An antibody Fv against an HTH LysR-type domain

The surface this antibody covers on its target, an HTH LysR-type domain-containing protein, runs from a glutamate-rich helix through a loop to the start of another helix. Leucine and phenylalanine offer nonpolar surface, while two lysines supply positive charge.

Target sequence: MKTSHLRHFLVAAEVLHFPVAADKLGISRQKLESSIEALELEFGTKLFDRDASPYRLTKAGQAAIVVAEEELASPSTPPPPPPVPAGGKAKASKGKGRTPAVKGQPKPFKKRQGR

Starting design: VH: EVQLVQSGAEVKKPGESLKISCKGSGYKNTDSIIGWVRQMPGKGLEWMGIIDADNLKTRYSPSFQGQVTISADKSITTAYLQWSSLKASDTAMYYCARNDTKTYDINWDLWGQGTLVTVSS VL: DIVMTQTPLSSPVTLGQPASISCRSSQSLELSPGDNLLSWLQQRPGQPPRLLIYEATNRASGVPDRFSGSGAGTDFTLKISRVEAEDVGVYYCMQLLLTPFTFGGGTKVEIK

Folding the sequences together gives this model.
Amino acid sequence: MKTSHLRHFLVAAEVLHFPVAADKLGISRQKLESSIEALELEFGTKLFDRDASPYRLTKAGQAAIVVAEEELASPSTPPPPPPVPAGGKAKASKGKGRTPAVKGQPKPFKKRQGR
Amino acid sequence: EVQLVQSGAEVKKPGESLKISCKGSGYKNTDSIIGWVRQMPGKGLEWMGIIDADNLKTRYSPSFQGQVTISADKSITTAYLQWSSLKASDTAMYYCARNDTKTYDINWDLWGQGTLVTVSS
Amino acid sequence: DIVMTQTPLSSPVTLGQPASISCRSSQSLELSPGDNLLSWLQQRPGQPPRLLIYEATNRASGVPDRFSGSGAGTDFTLKISRVEAEDVGVYYCMQLLLTPFTFGGGTKVEIK
């Protein structure tokens, strides 16, 4: 899973209004839709019920929030390369309130991406 | 009656092209994800890939990426599996299946009857 | 890819006796608490696959109650409480958590 797709999904799931979510992210509506569609192919199911007005999450969509939060908090995200010879910084760690990644342990809508 | 109806059996020679179909009937909405599954003679089931019938995006199993093309025509609720140049090793039964995205269940409950493809000189 | 390991490869049973088929996944199939994306398919001789059990425990429409699914996480079981002649065929588990979806190797149930 791409981290950008996961970030786009989380904003879309929070807002439940794709034009507003795209605006908040600073991306086109088409870019947002493409990101969601890529995740839906990875899960093999829809994350949004697009027949609802307004859009709502499916069962898989609701669980995918937890999966996305865990994946984005995962240390598998590559750190920025350190500057040479200017001394590097460690990659940014996630902030407080982060849900711990639970490797192999059941979680709602959990998806594994390289740990 | 809700069903997936596949095109009929095919007998082909190596190097020929082929496109087989999977038509949905008996349901009013096309918001489905269609998958294709191969079963080689006397062997188990292998997932080949899926297509989202709404946006026509595909995802292939790695061993089938670049080997086949999955496509769909939403206007007639039909998915396709296609080879540009058949090999003898493509001899198999091919099934399509559907995940209905309206029910919130992830069940893949609907399977086609299968299309037997025989590729021989 | 999620690897699915299915045992036994063959299950000859006496009519009216129980059968039990095991399926193990290389990683948890739990989507949410209590929701495991594991299905069981039946393939009778010369026929397409048929859904028996979805989400590990739910019988599909028209499936007799002698079929039951159990398990969670990485370990799943299909049970047939009393095998009938029409239950002859190959049974597959299938994970539906992440693409590419993957199948177990199959278990042939036959009457001895």

Numbering is sequential along each chain, without an antibody scheme. Binder residues carry the label VH or VL, and unlabelled residues belong to the target. The structures and binding effects described here, however plausible, are predictions and have not been measured.

At the outset, CDR-H2 lies against the helix bearing E37 and L41, CDR-H3 follows the loop from T45, and VL reaches E42, F43, K59 and A63. Each mutant is compared with the working design, meaning the best so far.

1. The substitution D to W at position 52 of VH, in CDR-H2, registers a large fall in predicted affinity. The aspartate forms a salt bridge with K46, despite lying near the like charge of E40. Tryptophan removes that pairing and adds bulk. Either could be responsible, but the mutant cannot be placed reliably on the target. VH D52 stays.

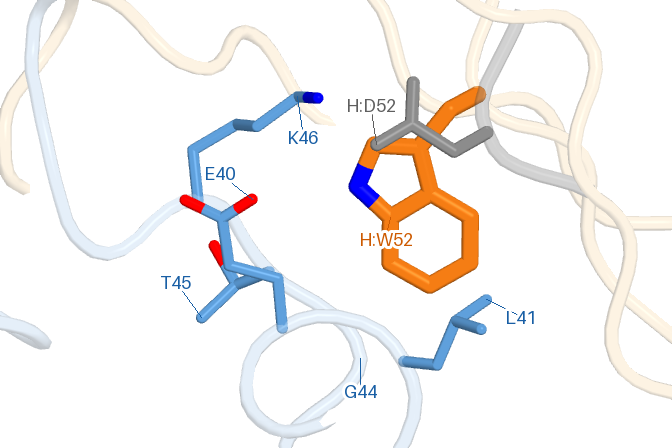
D to W at VH position 52, with the old side chain gray, the new one orange, and target residues including E40 and K46 blue. Here and below, any dashes link polar atoms that lie close in one sampled model; only those that persist from model to model count as bonds in the text.

2. If K to F at position 57 of VH goes ahead, the working design is expected to remain by far the better binder. This CDR-H2 lysine hydrogen-bonds to S34 and lies against E37, forming a salt bridge with it. Phenylalanine can supply neither polar interaction, a likely cost, although its own contacts are uncertain. The lysine is retained.

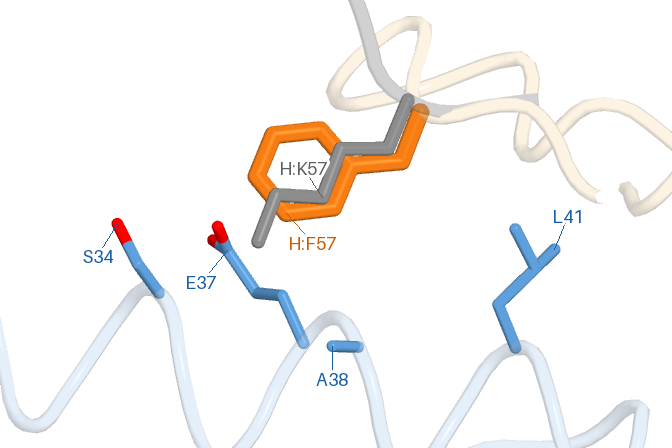
K to F at VH position 57, with target S34, E37, A38 and L41.

3. Swapped into the working design, K to V at position 57 of VH impairs predicted binding. Valine rests on L41 and leaves S34 and E37. The binder shifts, gaining a salt bridge from VH R59 to E42 but losing the hydrogen bond from VH N55 to E37. Both nonpolar replacements suggest that this spot prefers a long, positive side chain, and lysine stays.

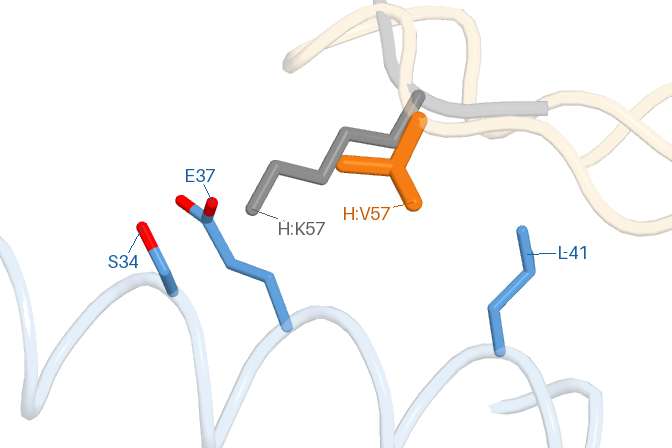
K to V at VH position 57, with target S34, E37 and L41.

4. With I to M at position 50 of VH, the mutant is predicted to rank far below the working design. The CDR-H2 isoleucine sits against L41. Methionine is also nonpolar but longer and unbranched, so shape may matter here, though no dependable structure of the mutant supports that inference. Isoleucine is kept.

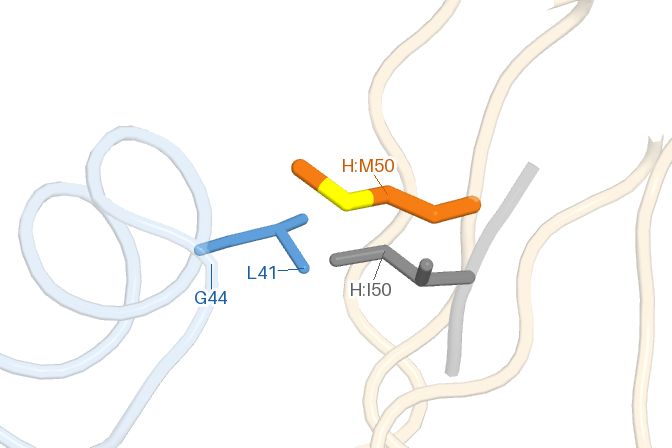
I to M at VH position 50, with target L41 and G44.

5. For Y to D at position 104 of VH, in CDR-H3, predicted affinity goes up. Tyrosine lies against D49 and T58, whereas aspartate contacts K59 and hydrogen-bonds to its backbone. A small acidic residue plausibly suits the neighborhood of this lysine. The binder also shifts: VH R59 pairs with E42, VH D31 leaves the like charge of D51, and VH N55 loses its hydrogen bond to E37. The benefit may therefore be partly indirect. This mutant becomes the working design.

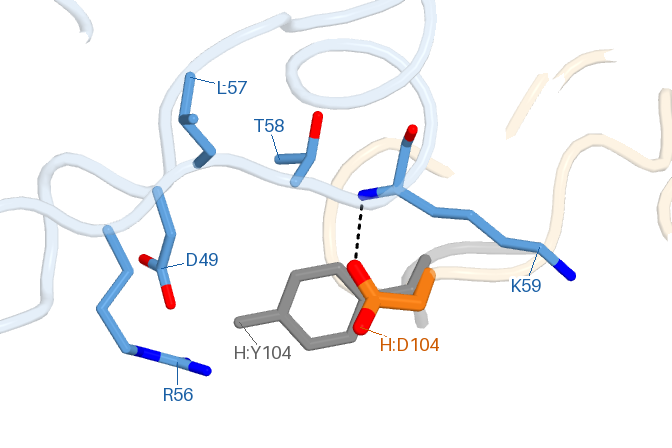
Y to D at VH position 104, with target D49, T58 and K59.

6. If N to Q at position 99 of VH is made, the working design is expected to be outperformed. The CDR-H3 asparagine hydrogen-bonds to T45. Glutamine, one methylene longer, keeps that bond, settles against T45 and also bonds to the backbone of G44, so reach probably helps. Elsewhere, VH D104 and VH I106 gain contacts with K59, while VH I33 leaves G44 and VH R59 loses its salt bridge. The substitution is carried forward.

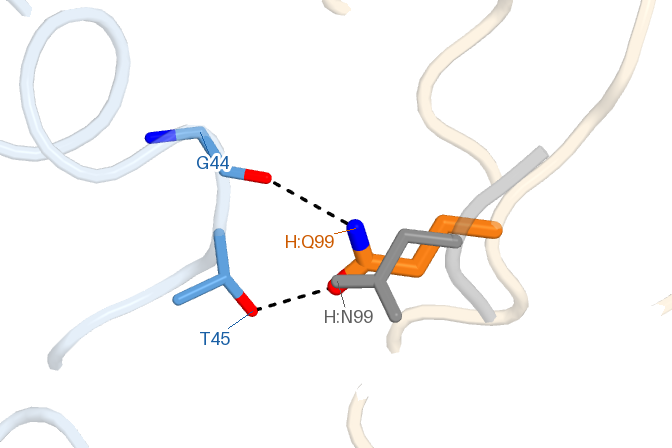
N to Q at VH position 99, with target G44 and T45.

7. Introduced into the working design, W to Y at position 108 of VH leaves predicted binding about the same. Neither aromatic residue makes lasting contact with the target from this CDR-H3 position, which may explain the indifference. Tryptophan remains.

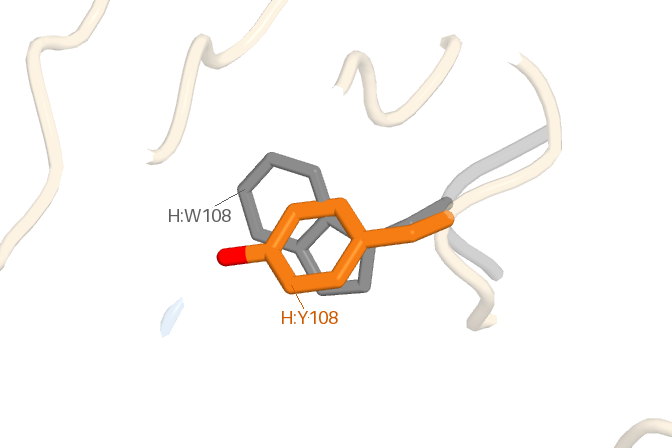
W to Y at VH position 108, with no target residue near enough to be drawn.

8. With D to S at position 54 of VH, the mutant is predicted to rank alongside the working design. The CDR-H2 aspartate only grazes K46, whereas serine hydrogen-bonds to it. However, VH D104 loses its bond to the K59 backbone, and gain and loss may cancel. The substitution is not adopted.

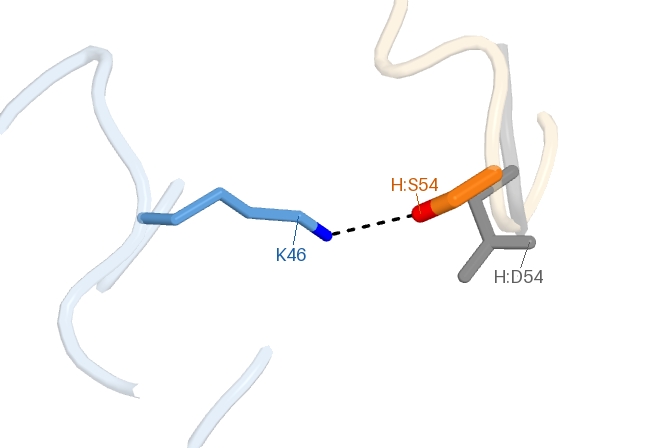
D to S at VH position 54, with target K46.

9. For S to A at position 32 of VL, in CDR-L1, predicted affinity is essentially flat. Serine has no persistent target contact and alanine merely brushes A63, so the hydroxyl seems to matter little at this edge of the interface. Serine stays.

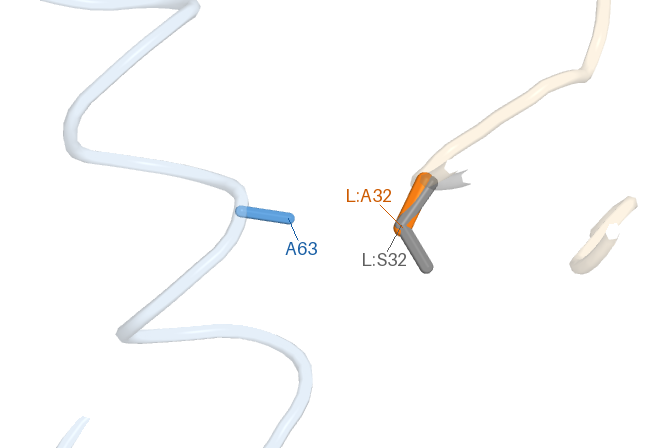
S to A at VL position 32, with target A63.

10. If I to W at position 33 of VH goes ahead, the working design is expected to remain the better binder. This CDR-H1 isoleucine touches T45, while tryptophan spreads across E40, L41, G44, T45 and K46. Meanwhile VH K57 loses its bond to S34, VH I106 leaves K59, and VL D35 loses its salt bridge. The large ring appears to gain local contact at the expense of the wider fit, and it is set aside.

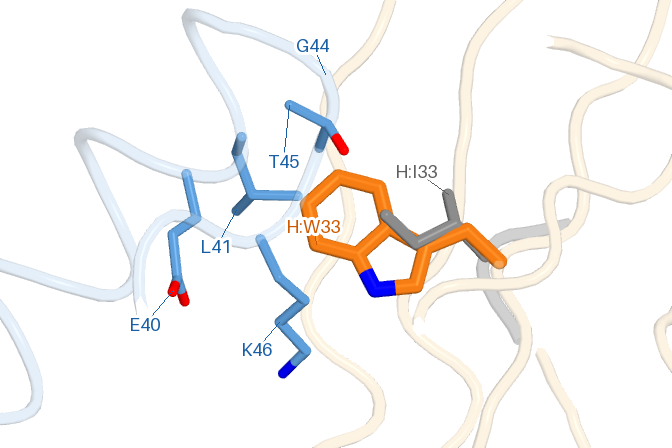
I to W at VH position 33, with target E40, L41, G44, T45 and K46.

11. Placed in the working design, I to M at position 33 of VH hardly alters computed binding. Methionine adds E40 and G44 to the T45 contact, but VH Q99 loses its hydrogen bonds and VH I50 moves from L41 to G44. A flexible chain may be easier to accommodate than tryptophan, yet it brings no net benefit. Isoleucine stays.

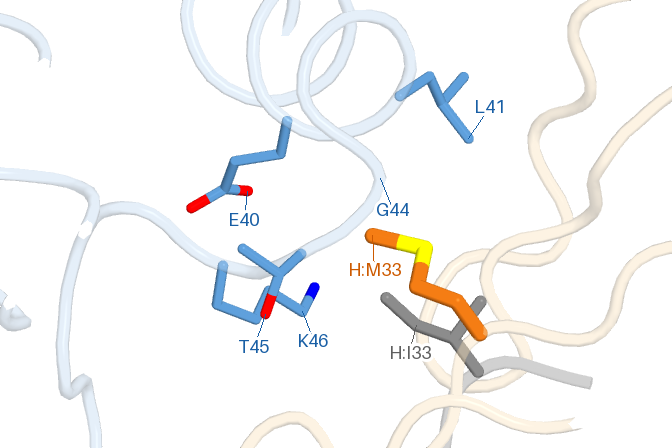
I to M at VH position 33, with target E40, G44 and T45.

12. With R to W at position 59 of VH, the mutant falls far below the working design in predicted binding. The CDR-H2 arginine lies across L41 and E42, whereas tryptophan touches only L41. Losing the E42 contact and a positive charge beside an acidic helix may contribute, although the contacts alone hardly explain so large a drop. Arginine is retained.

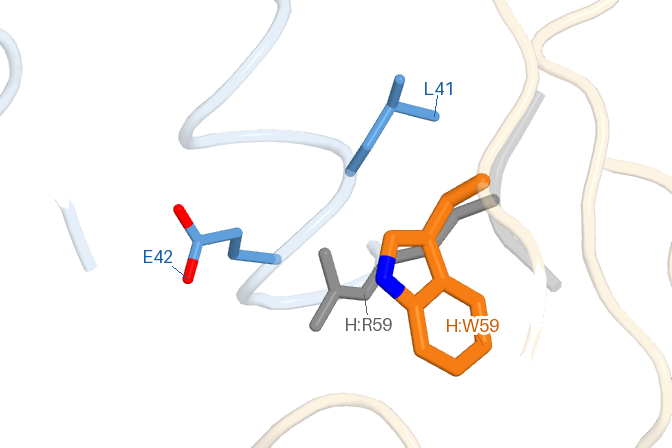
R to W at VH position 59, with target L41 and E42.

13. For I to W at position 106 of VH, in CDR-H3, predicted affinity goes down. Isoleucine rests on K59, and tryptophan extends this contact to T45 and A60. Although VH K102 gains a salt bridge with D49, hydrogen bonds are lost from VH K57 to S34 and from the VH D104 backbone to K59. The added bulk may unsettle the fit, so the broader contact need not help. The working design is unchanged.

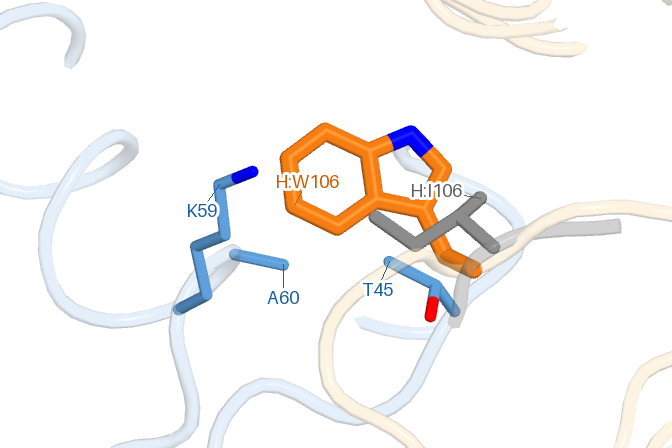
I to W at VH position 106, with target T45, K59 and A60.

14. If D to L at position 35 of VL is made, the mutant is expected roughly to match the working design. Leucine preserves this CDR-L1 position's contact with K59 but gives up the salt bridge. New nonpolar contacts, VH I106 with A60 and VL L31 with F43, may compensate. The hydrogen bonds lost in the previous mutant also disappear here, so their loss alone is unlikely to explain that decline. Aspartate stays.

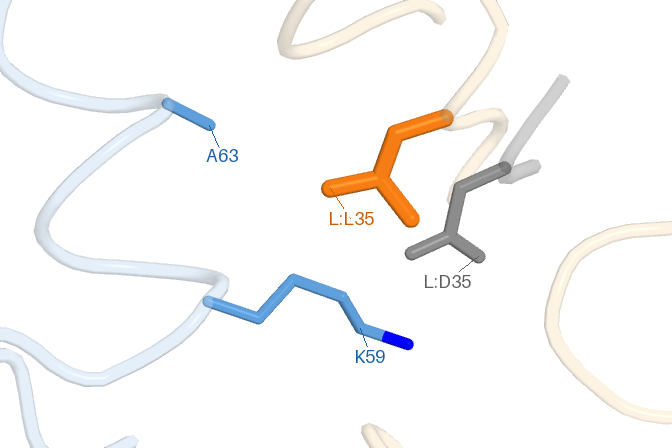
D to L at VL position 35, with target K59 and A63.

The best design overall is mutant 6, which carries Y to D at position 104 and N to Q at position 99, both in VH. It is predicted to bind far better than the starting design, and its interface is modelled with confidence.

Final design: VH: EVQLVQSGAEVKKPGESLKISCKGSGYKNTDSIIGWVRQMPGKGLEWMGIIDADNLKTRYSPSFQGQVTISADKSITTAYLQWSSLKASDTAMYYCARQDTKTDDINWDLWGQGTLVTVSS VL: DIVMTQTPLSSPVTLGQPASISCRSSQSLELSPGDNLLSWLQQRPGQPPRLLIYEATNRASGVPDRFSGSGAGTDFTLKISRVEAEDVGVYYCMQLLLTPFTFGGGTKVEIK

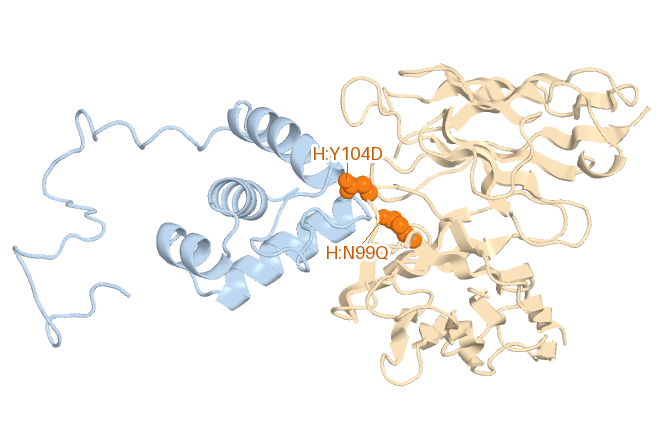
The final complex, with the target pale blue, the binder pale orange, and the side chains that differ from the start as orange spheres.

Along the target's acidic helix, the predictions favor long, positive side chains: VH K57 at S34 and E37, and VH R59 at L41 and E42. They also favor a branched nonpolar residue, VH I50, against L41. At the loop, they prefer acidic VH D52 opposite K46 and an amide long enough to bond to both G44 and T45, as VH Q99 does. Near K59, small, acidic VH D104 is preferred to tyrosine. VL D35 and VL E55 both pair with that lysine, though the charge on VL D35 appears dispensable.

The modest changes tried at VH positions 54 and 108 and VL position 32 make little difference. The predictions argue against replacing the charged residues at VH positions 52, 57 and 59 with nonpolar ones, and against tryptophan at VH positions 33 and 106, where medium-sized aliphatic side chains fare better despite touching less of the target.